The target was a carrier domain-containing protein from Anaerolineae.

Target sequence: MDGKKLRCLRNARRCLANRKGSSIKKKDIKMDKKTIIEKLEKRIVSDILKEPGRTIAFDEALISSGLIDSFSMVDIALIVEDLFDVQIDDAELSADTFDTLDQLADLIQQRL

Starting minibinder sequence: VKRRRIRRRIREKIRDKVRPIKKEISIEMRRIRRFPPKEREEEAAILIKRFEELFEALKEMFRRERERLEREAAAA

Backbone model:
């Protein structure tokens, strides 16, 4: 009789442990690269380009094409930090590191 | 932590200074487009020179601000 009641209490503790296991779900799930690109595009066109109806292809050159000047790279770093809590170093703010949304999203995804 | 905050602070200052400058350039370029071609070329050259001067001043301002913050961090 007493052992069955103690097993019920142990089962409740196992249910709590299973709920802690759900935190693995957060660590194993990476934000989809397509979603990262969509968020970046929306903020860049609204905040930097000031053309909120405009679209940017994922492989469209941003910096080398002149669409985004070198001073606006700082604005991109702030957007990335705000959206994803990801840091971009000053040395990384160049076309050599990223020149497309695809490349920028790769960088972000690796640091999530 | 202190370096991350300094870097973000400098970046915010750059953004806040550059955005209105870019807007002013765009407005002036639209104004100049309404001029006759020869006068348009003359005014565009003046505008470009003025932008270059502002750009160099801005670079120097941020260089000095970075050095100041670095000296404060080293003194701590």
């Amino acid at each position: 009789m007493d052992g069955k009641k103690l097993r019920c209490l142990r089962n409740a503790r196992r249910c709590l442990a299973n709920r802690k296991g759900s935190s693995i779900k957060k660590k194993d799930i990476k934000m989809d690269k397509k979603t990262i690109i969509e968020k970046l595009e929306k903020r860049i066109v609204s905040d930097i380009l000031k053309e909120p109806g405009r679209t940017i292809a994922f492989d469209e050159a941003l910096i080398s094409s002149g669409l985004i000047d070198s001073f606006s790279m700082v604005d991109i770093a702030l957007i990335v930090e705000d959206l994803f809590d990801v840091q971009i170093d000053d040395a990384e703010l160049s076309a050599d590191t990223f020149d497309t949304l695809d490349q920028l999203a790769d960088l972000i995804q690796q640091r999530l | 932590v202190k370096r991350r905050r300094i870097r973000r602070r400098i970046r915010e200052k750059i953004r806040d200074k550059v955005r209105p400058i870019k807007k002013e350039i765009s407005i002036e370029m639209r104004r100049i487009r309404r001029f006759p071609p020869k006068e348009r070329e003359e005014e565009a050259a003046i505008l470009i020179k003025r932008f270059e001067e502002l750009f160099e001043a801005l670079k120097e301002m941020f260089r000095r601000e970075r050095e100041r913050l670095e000296r404060e961090a080293a003194a701590a």

All structures and binding outcomes described here were computed predictions, and none was tested by experiment.

Round 1 introduced R8M into the binder, which was then predicted to bind far more weakly. On helix 1, R8 had rested against the target's L78 and E81 and formed salt bridges with E81 and D82. The mutant could not be placed reliably on the target, probably because methionine offered a long side chain but no charge for this acidic patch.

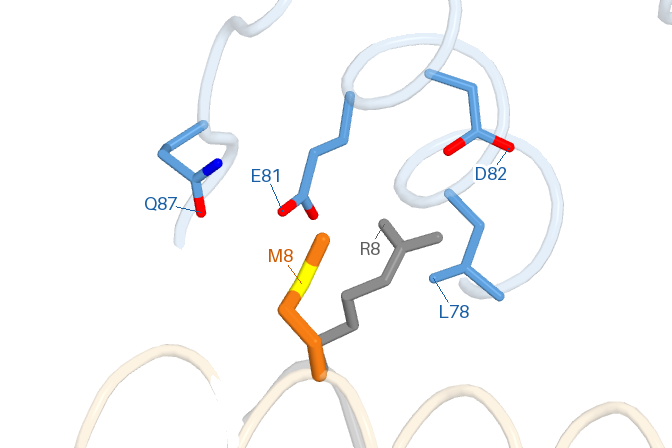
R8M is overlaid on the parent pose near target L78, E81 and D82, with the old side chain gray, the new one orange and target residues blue. Each close-up shows one of several predicted models, with close polar atoms joined by dashes; the description keeps to bonds found in a majority of the models.

In round 2, R19H made the modelled interface deteriorate. R19, on helix 1, had paired with the target's D75 while lying near the like charge of target K50. Histidine only grazed K50, and losing the salt bridge apparently outweighed any relief from repulsion.

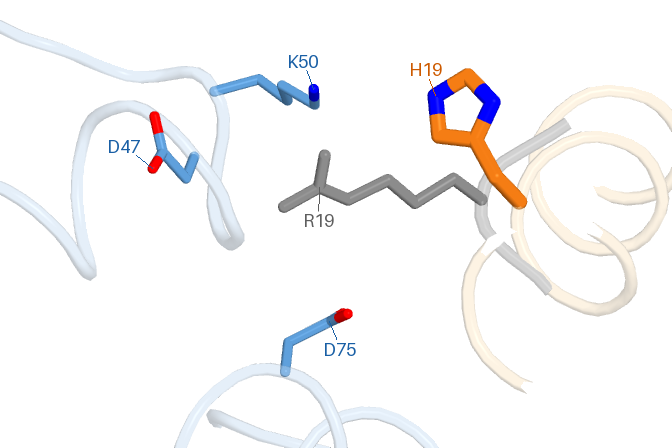
R19H is shown with target D47, K50 and D75.

R15L, in round 3, was predicted to bind much more weakly. R15 of helix 1 had lain against the target's D75 and L78, whereas leucine gave no dependable binding mode. Arginine may have suited this mixed surface by combining a nonpolar stem with a positive tip.

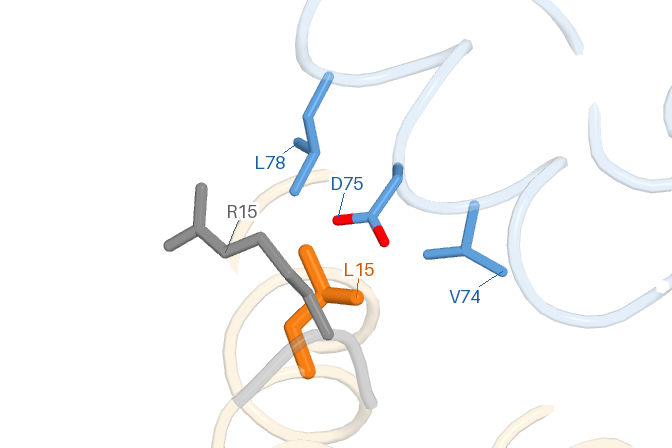
R15L appears beside target V74, D75 and L78.

Round 4 tested R11M, and the modelled interface improved. On helix 1, R11 had touched the target's V74, A77 and L78, hydrogen-bonded to the I88 backbone and formed a salt bridge with D90. Methionine gave up those polar bonds but kept the packing and extended it to D89, D90 and L93, suggesting that this largely hydrophobic site preferred an uncharged occupant.

Elsewhere, binder R4 gained hydrogen bonds to target D85 and Q87, while binder R7 lost its bond to Q87. Binder R15 exchanged target D75 for V74, and binder R19 no longer lay near target K50. The R11M variant became the parent sequence, on which subsequent mutations were made.

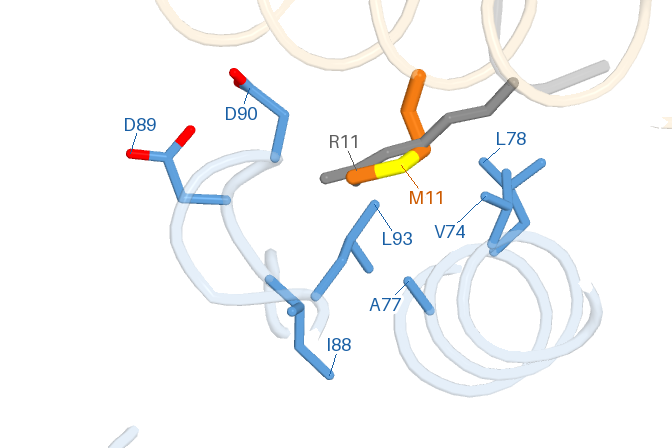
R11M is shown among target V74, A77, L78, I88, D89, D90 and L93.

Round 5 repeated R19H in this new background, and the modelled interface deteriorated sharply. No reliable complex emerged, although R19 no longer had a steady partner on the target. The contacts did not explain the loss.

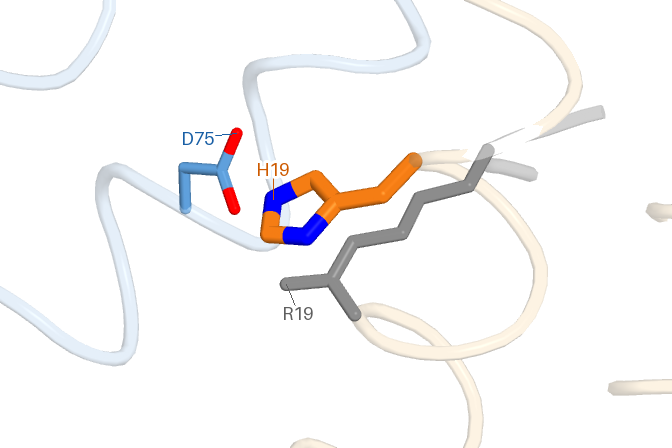
R19H is drawn next to target D75.

The round 6 combination, R7K/R19H/P37G, was predicted to bind far more weakly and had no trustworthy placement. R7 on helix 1 had formed a salt bridge with the target's D89, while neither R19 nor P37, on helix 2, had made lasting contact. R19H had already been harmful alone, but the share of each mutation could not be separated here.

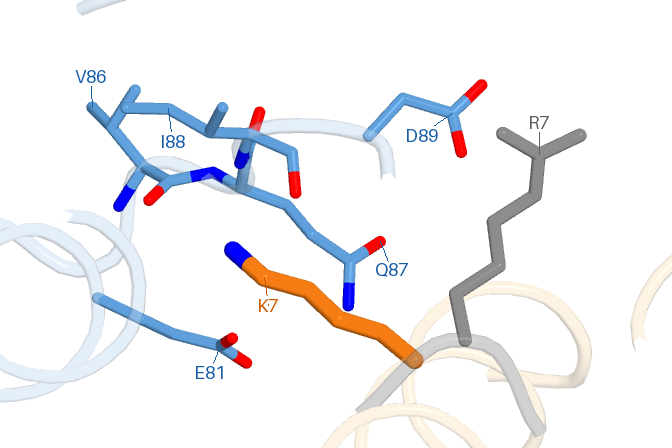
R7K is superimposed on the parent pose near target E81, Q87 and D89.

With R7K alone, in round 7, the modelled interface deteriorated greatly. Lysine retained the positive charge that had paired with the target's D89, yet the binder found no convincing pose. The position probably depended on the longer reach or broader hydrogen-bonding group of arginine.

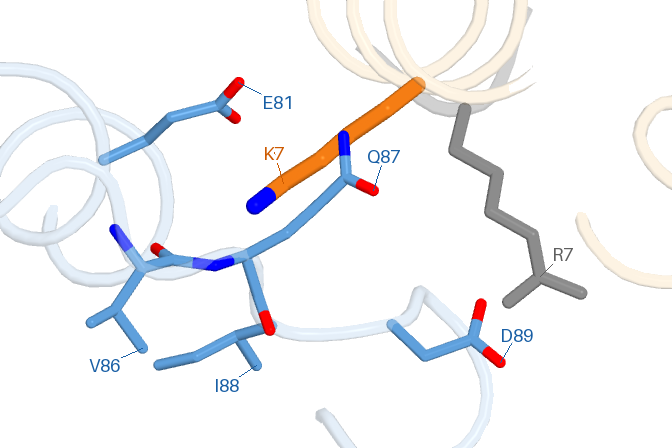
R7K is laid onto the parent pose beside target Q87, I88 and D89.

E60A left predicted binding essentially unchanged in round 8. Neither glutamate nor alanine at this helix 2 position engaged the target consistently, and the parent sequence was retained.

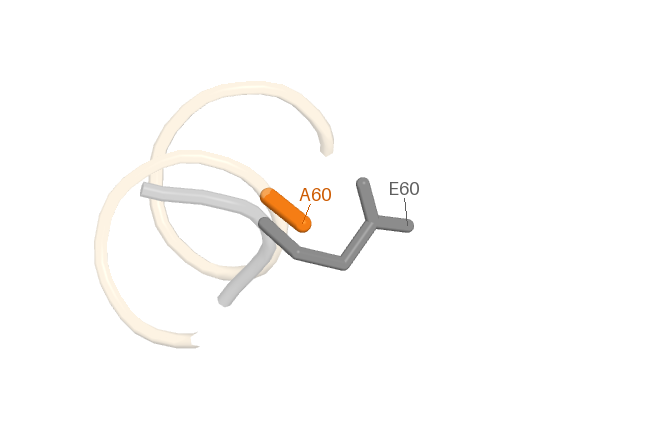
E60A is shown with no target residue close enough to draw.

Round 9 brought K59I, and the binder was predicted to bind much more weakly. From helix 2, K59 had leaned on the target's L93 and hydrogen-bonded to its backbone. The shorter, branched side chain of isoleucine could not donate that bond, which may explain why the mutant had no well-defined position on the target.

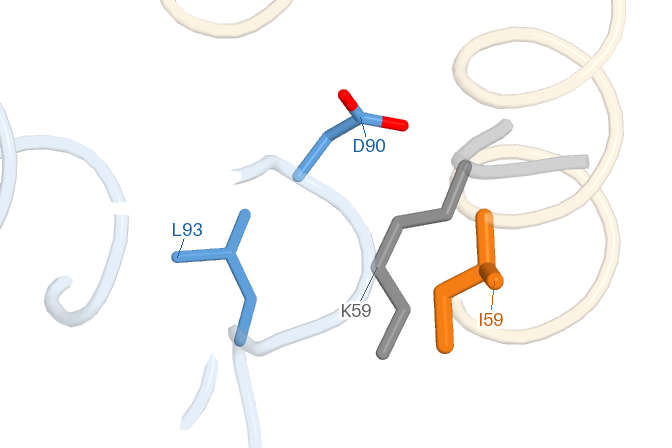
K59I is overlaid on the parent pose with target D90 and L93.

In round 10, R7Y/F51Y/R66F caused the modelled interface to deteriorate severely, leaving no credible complex. Binder R7 had paired with the target's D89. On helix 2, F51 had touched target F71, and R66 had formed salt bridges with target D89 and D90. Removing positive charge from beside these aspartates was a plausible cause, although the hydroxyl added at position 51 could also have contributed.

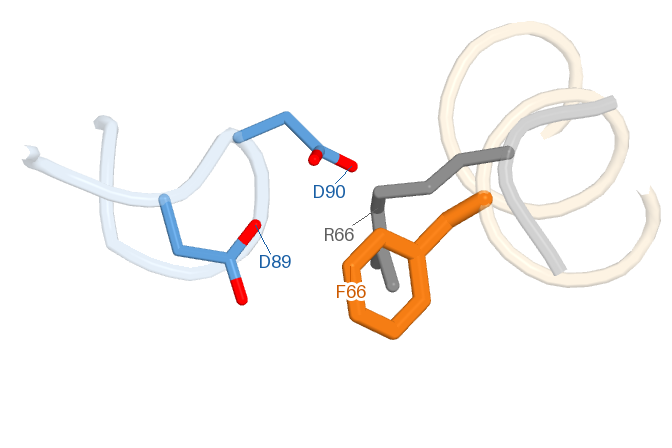
R66F is superimposed on the parent pose beside target D89 and D90.

Round 11 combined I14L/V18A/E56Q, and the variant was predicted to bind more tightly. On helix 1, L14 still met the target's V74 and the smaller A18 still met F71, while position 56 on helix 2 remained without a steady contact. Binder E52 gained a hydrogen bond to target S70, whereas binder R15 and F51 lost contact with target V74 and F71, respectively. The helices may have settled differently against the target, but no single mutation could be credited. All three joined R11M in the parent sequence.

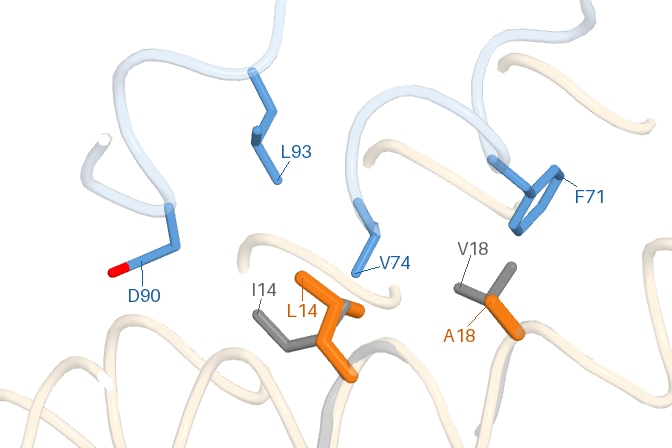
I14L and V18A are shown with target F71, V74, D90 and L93.

R8F/E12D/A18V followed in round 12 and was predicted to bind far more weakly, with no reliable pose. Phenylalanine could not reproduce the salt bridges from R8 to the target's E81 and D82. Binder E12 had only brushed target L78, and A18V restored an earlier side chain against target F71. Given round 1, R8F was the likeliest cause, though it was not tested alone.

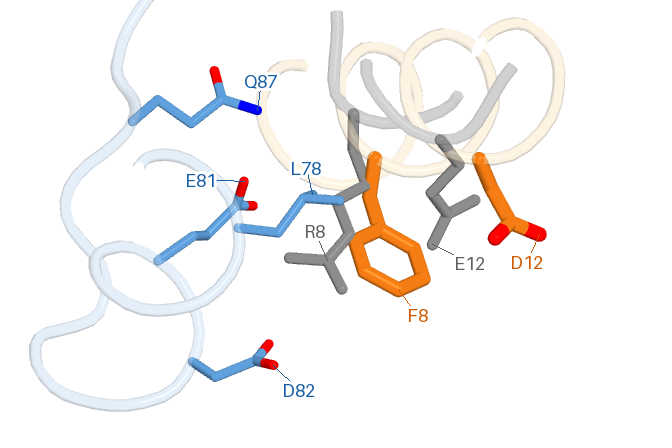
R8F and E12D are laid onto the parent pose near target L78, E81 and D82.

After E67I in round 13, the modelled interface was about as good as before. This helix 2 position made no persistent target contact with either an acidic or a hydrophobic side chain, and the mutation was not kept.

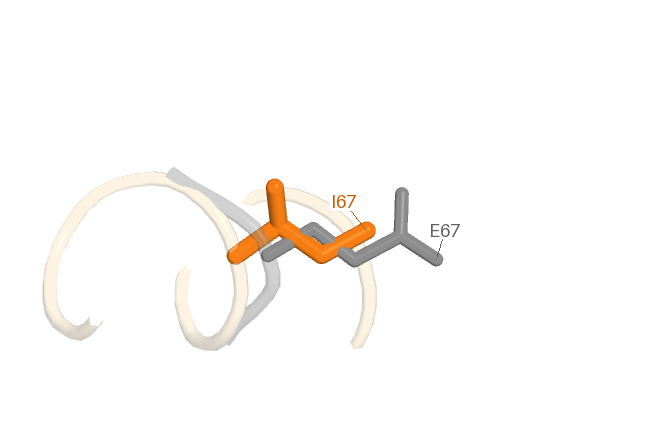
E67I is shown without target residues, none being near enough to draw.

Round 14 tried R8V, and the modelled interface deteriorated markedly. Valine scarcely reached the target's E81, and both the packing against L78 and the salt bridges to E81 and D82 disappeared. Binder M11 also lost contact with target V74 and A77, and binder R4 lost its backbone hydrogen bond to target Q87. R8 therefore seemed to help seat the neighbouring turns of helix 1.

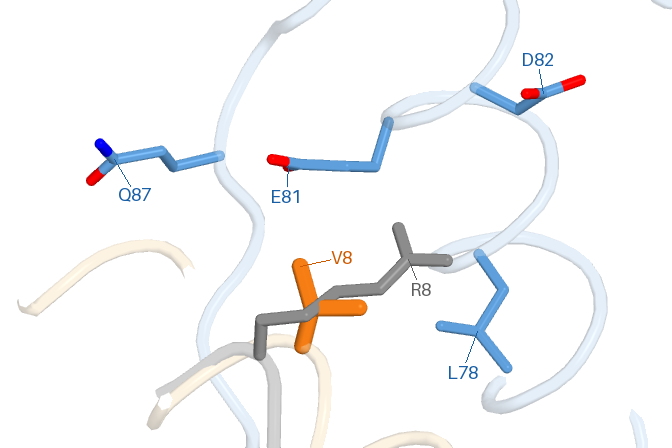
R8V appears with target L78, E81, D82 and Q87.

The R7Y mutant of round 15 was predicted to bind much more weakly. In this parent sequence, R7 had hydrogen-bonded to the target's Q87, but with tyrosine the binding mode became uncertain. A rigid ring was presumably a poor substitute for flexible arginine, despite carrying a hydrogen-bonding group of its own.

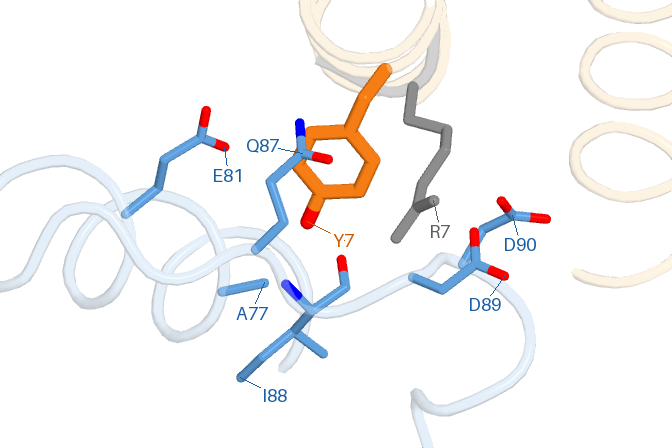
R7Y is overlaid on the parent pose near target E81, Q87 and D89.

In round 16, R8H made the modelled interface deteriorate substantially. Histidine touched and hydrogen-bonded to the target's E81, but the salt bridges and L78 packing were gone. Binder M11 again lost target V74 and A77, and binder R4 lost its bond to the backbone of target D85. New contacts from binder R15, F51 and R63 to target V74, F71 and D90, respectively, did not compensate. Like the other replacements for R8, histidine appeared to lack the necessary combination of length and charge.

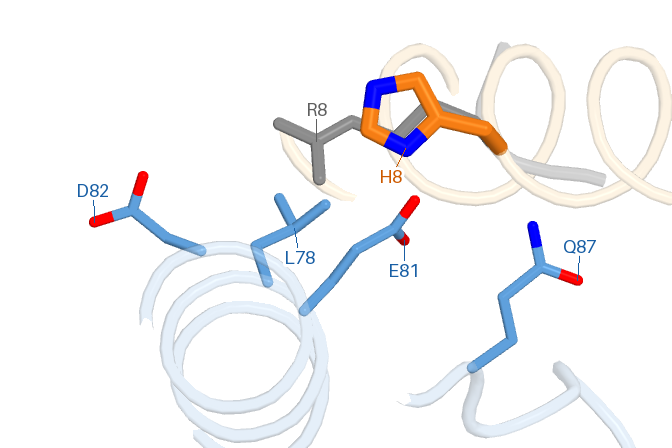
R8H is drawn beside target L78, E81, D82 and Q87.

With F55M, in round 17, the binder was predicted to bind far more weakly. From helix 2, F55 had covered the target's S70, F71, M73 and L93, of which methionine retained only F71. Binder K22 switched its salt bridge from target D75 to D69, binder I25 left target F71, and binder E52 lost its bond to target S70. The broad aromatic ring probably filled this surface in a way that a slender hydrophobic chain could not.

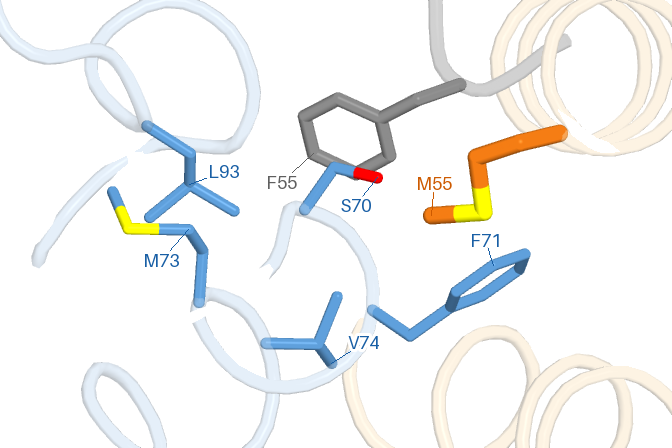
F55M is shown among target S70, F71, M73, V74 and L93.

The best design overall came from round 11 and carried R11M/I14L/V18A/E56Q. It was predicted to bind far more tightly than the starting binder, and its interface was modelled with confidence.

Final sequence: VKRRRIRRRIMEKLRDKARPIKKEISIEMRRIRRFPPKEREEEAAILIKRFEELFQALKEMFRRERERLEREAAAA

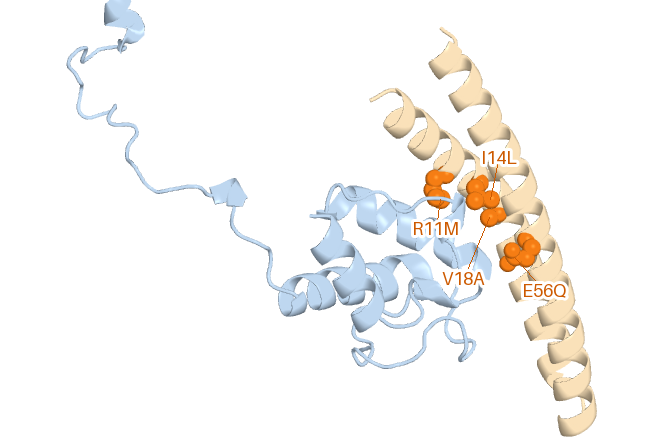
The whole final complex is shown with the target pale blue, the binder pale orange and the side chains that differ from the start as orange spheres.

Against this target, the predictions favored a hydrophobic centre bordered by long, positively charged side chains. In the centre, they preferred methionine to arginine at binder position 11, against target V74, A77, L78 and L93, and phenylalanine to methionine at position 55. Binder L14 met target V74, while binder A18, I21, I25 and L54 gathered around target F71.

At the border, the favored binder presented R8 to target E81 and D82, R7 to Q87, R15 to L78 and K59 to the L93 backbone. Binder R4, K22 and R66 added salt bridges, and E52 a hydrogen bond, although none was tested individually. The predictions argued against shortening or neutralizing binder R7, R8, R15 or K59, even by exchanging R7 for lysine, and against histidine at position 19 despite the absence of a steady contact there. Binder positions 60 and 67 tolerated the mutations tried but offered no predicted gain.